Q: Which residue stands out at this site?

A: A tyrosine on one of the target's strands, contacted by both CDR2 and CDR3 of the starting nanobody. The target is a YbhB/YbcL family Raf kinase inhibitor-like protein from Lacticaseibacillus. Every structure and effect on binding here comes from computation, not experiment.

Q: The target sequence is: MSSLLVSSPDFRDGHTMRYANSAWGGDQSPEIHVMGIPARTATMAVTMVDADVLGHRTLPHWVIWNIDPRDRIPSHILPGAHVNEIAGAIQGDVLGRHGYRGPKPTWLRRVTHHYVFTVYALDTRLPLPSGASYHDFMRSIHGHVLRYGSLTGLFSPANK

The starting nanobody is: QVQLVESGGSLVQPGGSLRLSCAASGRAFDIFGVGWFRQAPGKEREFVAAIELLLGRTNYADSAKGRFTLSRDNTKNTVYLQMNSLKPDDTAVYYCAASDVPTILSPPSQYRYWGQGTQVTVSS

How are candidates compared?

A: Each is made from, and judged against, the template, meaning the best design so far. Numbering runs sequentially along each chain, without an antibody scheme.

Q: Should E52K/P102M be considered a gain-of-binding candidate?

A: No, it is predicted to lose a great deal of binding. In the template, binder E52 in CDR2 and P102 in CDR3 both rest against that tyrosine, target Y148, and the proline's backbone hydrogen-bonds to it. The candidate cannot be placed reliably, and neither substitution can be blamed alone.

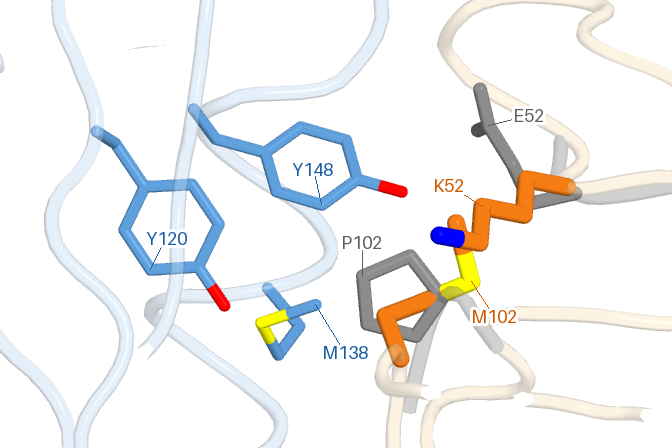
E52K/P102M laid onto the template's pose, with old side chains gray, new ones orange, and target Y120, M138 and Y148 blue. Dashes in these pictures mark polar contacts in a single prediction; some don't hold up in repeat predictions, and the text doesn't count them.

Q: Where does V101I belong: stronger binder, weaker binder, or no change?

A: No change is predicted, so the template stays. The CDR3 valine only grazes target V49, T58 and Y134, whereas the larger isoleucine settles against V49 and Y134. Losses elsewhere, including binder R57's hydrogen bond to target Y148, may offset that.

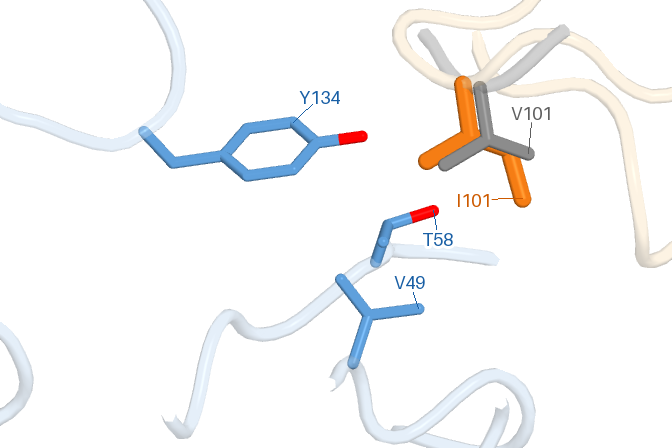
V101I with target V49, T58 and Y134.

Q: Does F29N/F32W/P102I enhance binding?

A: No, it reduces predicted binding. In CDR1, F29 and F32 originally lie against the target's helical R139 and M138, respectively, while binder P102 meets target Y148. No trustworthy arrangement emerges for the candidate, leaving the cause unresolved.

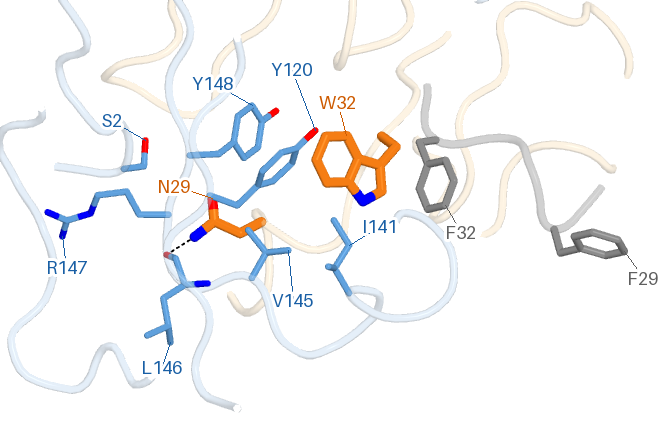
F29N and F32W with target S2, Y120, I141, V145, L146, R147 and Y148.

Q: Would D30E/E52I/D100Q count as a gain?

A: No, the computed loss is large. The template has a salt bridge from D30 to target R139, packing between E52 and target Y148, and hydrogen bonds from D100 to target T58 and Y134. Disturbing these acidic residues together may be costly, but the new contacts are too uncertain to tell.

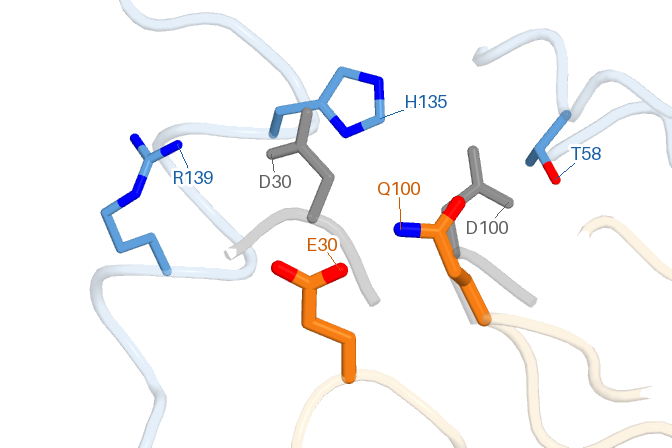
D30E and D100Q with target T58, H135 and R139.

Q: Is R112A stronger, weaker, or unchanged?

A: Essentially unchanged in the prediction, and it is not kept. Like the arginine, alanine at this CDR3 position touches target H56 and R57, and it adds a backbone hydrogen bond to H56. The long side chain therefore seems dispensable.

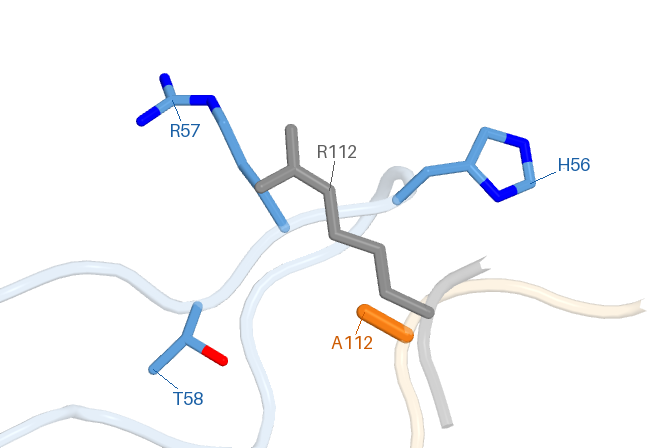
R112A with target H56, R57 and T58.

Q: Does L54Y/R57Y/P102V improve binding?

A: No, modelled binding falls sharply. Binder L54 normally nestles among target Y120, V145 and Y148, while binder R57 hydrogen-bonds to target S3 and Y148. The candidate has no dependable placement. Replacing P102 again accompanies a loss, perhaps because proline holds CDR3 in shape, but it is never changed alone.

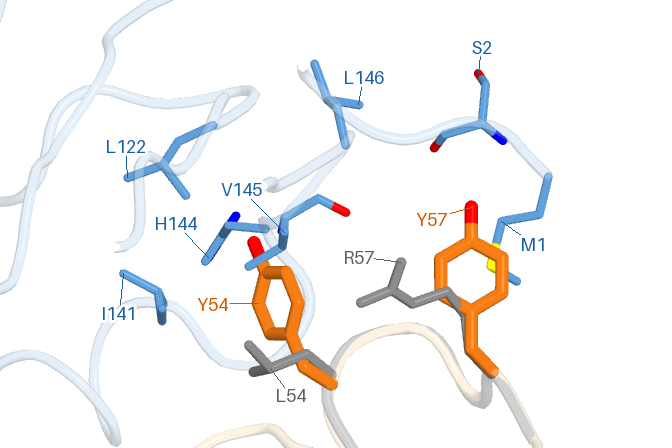
L54Y and R57Y laid onto the template's pose, with target M1, S2, L122, I141, H144, V145 and L146.

Q: Should D100E/V101I/P107R be considered a gain?

A: Yes, it gains predicted binding and becomes the template. Binder E100 keeps the backbone hydrogen bond to target Y134 and reaches H135, though it now touches T58 without a hydrogen bond. Binder I101 turns glancing contacts into hydrophobic packing with target V49 and V116. Binder R107 brushes target H114, where proline had no consistent partner. V101I alone was neutral, so the credit stays with the combination.

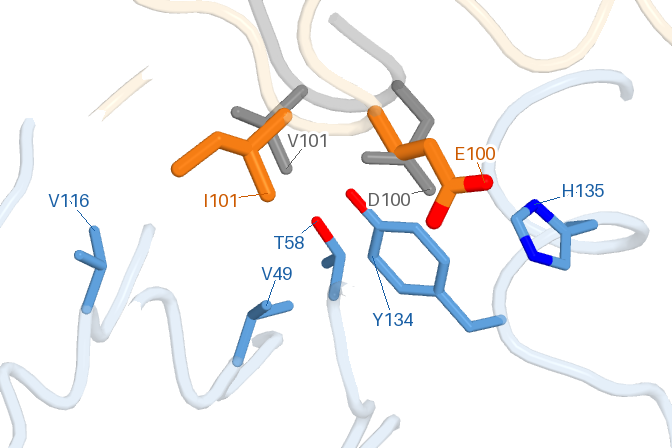
D100E and V101I with target V49, T58, V116, Y134 and H135.

Q: Which bin takes R112N: stronger, weaker, or no change?

A: Stronger, by prediction, and it is carried forward. The binder's arginine sits near target R57, placing positive charges together. Asparagine keeps the hydrogen bond to the target's H56 backbone and adds one to T58. Alanine also removed the charge, without benefit in the earlier template, so the new hydrogen bond may be what matters.

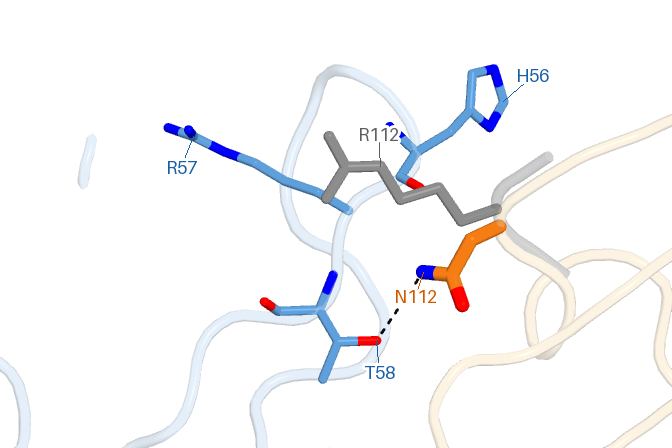
R112N with target H56, R57 and T58.

Q: Does the binder substitution R57W enhance binding?

A: No, computed binding is about the same, and arginine stays. Tryptophan preserves the contacts with target S3 and Y148 and adds S2. Binder E52 gains a hydrogen bond to target Y148 while I101 loses target V116, possibly an even trade.

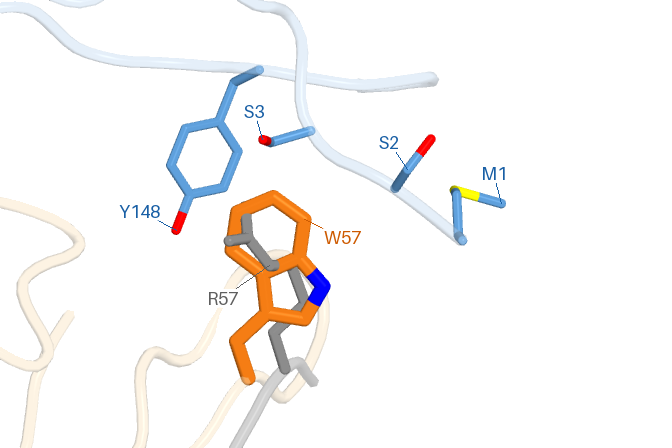
R57W with target M1, S2, S3 and Y148.

Q: Is L55F a gain-of-binding candidate?

A: No, it is predicted to be neutral and is set aside. The CDR2 leucine covers target V145 and Y148, and phenylalanine extends to M1, L146 and R147 as well. Neighboring binder L54 exchanges target Y120 for Y148. Touching more residues evidently need not help.

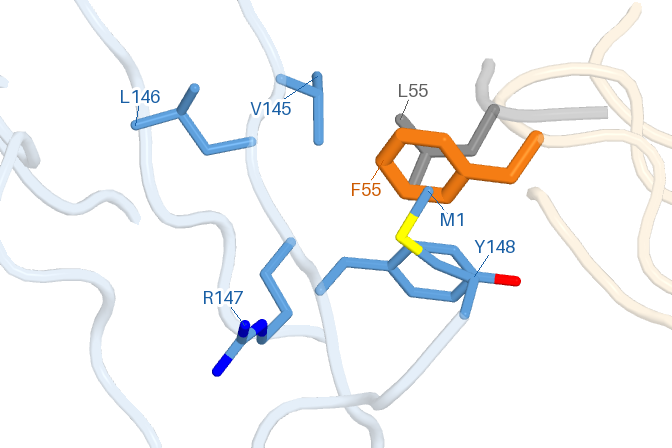
L55F with target M1, V145, L146, R147 and Y148.

Q: How does E52D sort: stronger, weaker, or no change?

A: No change is expected, so glutamate remains. The shorter aspartate still lies against target Y148 and gains a hydrogen bond to it, but binder P102 loses its own backbone bond to that tyrosine. One may simply replace the other.

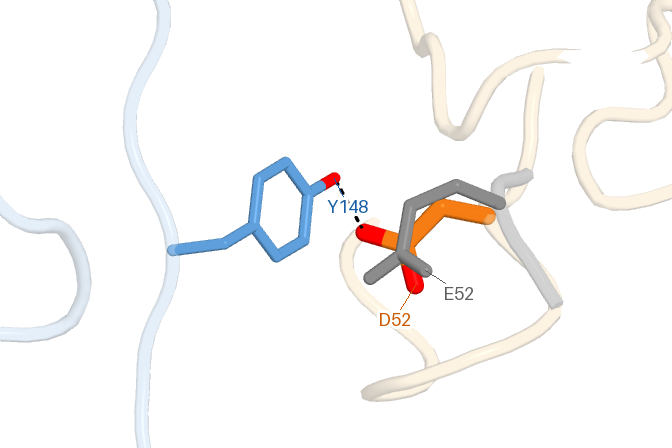
E52D with target Y148.

Q: Does L54F strengthen binding?

A: No, it weakens predicted binding. Phenylalanine retains leucine's contacts with target Y120 and V145 and adds M138, I141 and H142, while binder I101 loses target V116. The contacts do not clearly explain the decline, though the rigid ring may fit this hydrophobic patch at CDR3's expense.

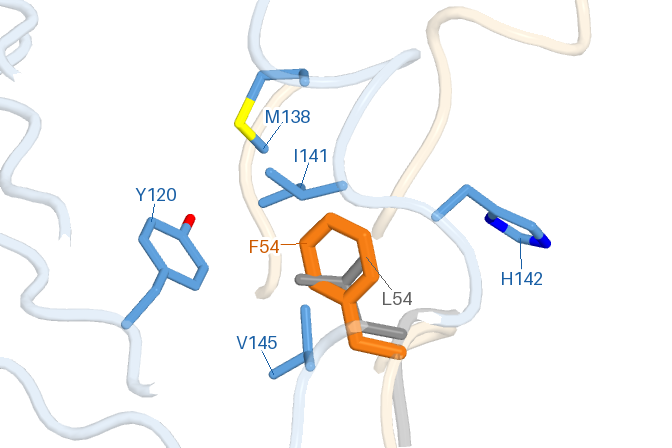
L54F with target Y120, M138, I141, H142 and V145.

Q: Should F29D/Q110R be counted as a gain?

A: Yes, modelled binding improves, and both substitutions enter the template. Binder D29 stays against target R139, now offering an opposite charge, and makes a backbone hydrogen bond to H142. In CDR3, Q110 only skims target A51 and V116, whereas R110 leans on A51 and forms a salt bridge with target D52. Binder D30 also gains a hydrogen bond to target H135, although F32 leaves target M138 and P102 loses its bond to target Y148. Better charge matching is a plausible reason, but neither substitution is isolated.

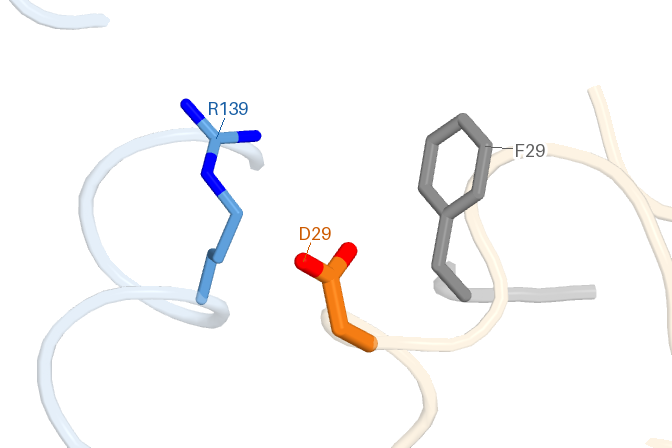
F29D with target R139.

Q: Is D30N/L55K/R57K a stronger binder, a weaker one, or no different?

A: Much weaker, according to the prediction. Binder N30 lacks the aspartate's hydrogen bond to target H135 and its contact with M138. Binder K55 trades packing against target V145 for hydrogen bonds to the V145 and L146 backbone. Binder K57 holds the target's S2 backbone but releases M1 and S3. Removing an acid near target R139, or putting a charge on a hydrophobic surface, could each contribute.

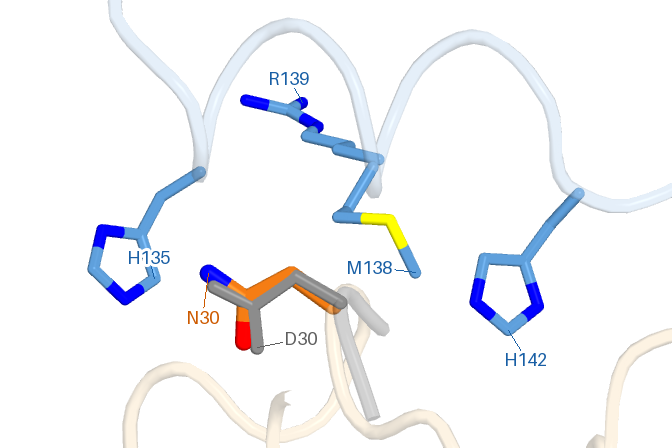
D30N with target H135, M138, R139 and H142.

Q: Does D29W/L54M enhance binding?

A: No, it greatly reduces computed binding. Binder W29 still meets target R139, but without the negative charge or the backbone hydrogen bond to H142. Binder M54 keeps target I141, V145 and Y148 while losing Y120 and H142. Binder D30 and I31 also lose contacts, suggesting that CDR1 loosens, though either substitution could be responsible.

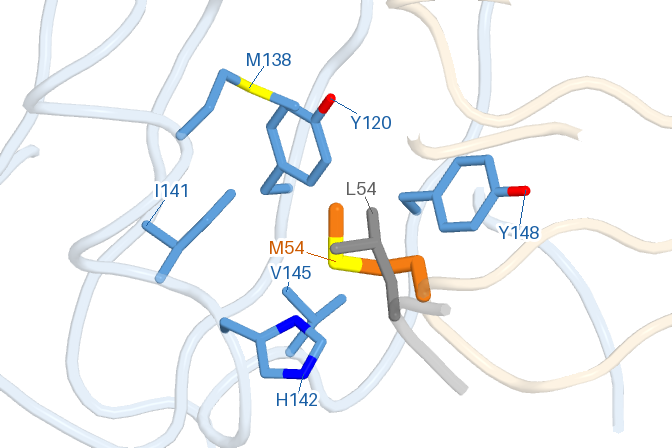
L54M with target Y120, M138, I141, H142, V145 and Y148.

Q: Which design is best overall?

A: The one carrying F29D/D100E/V101I/P107R/Q110R/R112N, predicted to bind far better than the start, with a confidently modelled interface. Its sequence is: QVQLVESGGSLVQPGGSLRLSCAASGRADDIFGVGWFRQAPGKEREFVAAIELLLGRTNYADSAKGRFTLSRDNTKNTVYLQMNSLKPDDTAVYYCAASEIPTILSRPSRYNYWGQGTQVTVSS

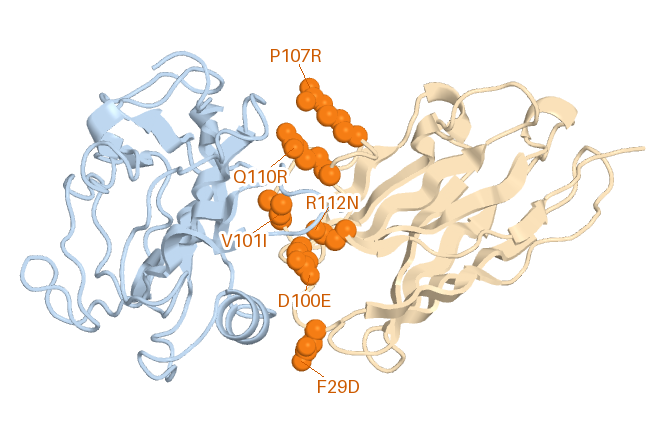
The final complex, with the target pale blue, the binder pale orange, and side chains that differ from the start as orange spheres.

Q: What does this target want from a binder?

A: The predictions favor hydrophobic packing flanked by well-matched polar groups. In CDR1, that means aspartates at 29 and 30, facing the target helix that bears H135 and R139. In CDR2, they favor leucine at 54, against target Y120, I141 and V145, with binder E52 and L55 beside target Y148. Aspartate at 52, phenylalanine at 55 and tryptophan at 57 are each tolerated without gain.

In CDR3, the favored set is E100 against target T58 and Y134, hydrophobic I101 against target V49, P102 against target T118 and Y120, R110 paired with target D52, and neutral N112 hydrogen-bonding to target H56 and T58.

The predictions argue directly against phenylalanine at 54. They also caution against replacing binder P102, stripping the CDR1 acids, or putting lysine at 52 or 55, although those warnings rest on combined substitutions.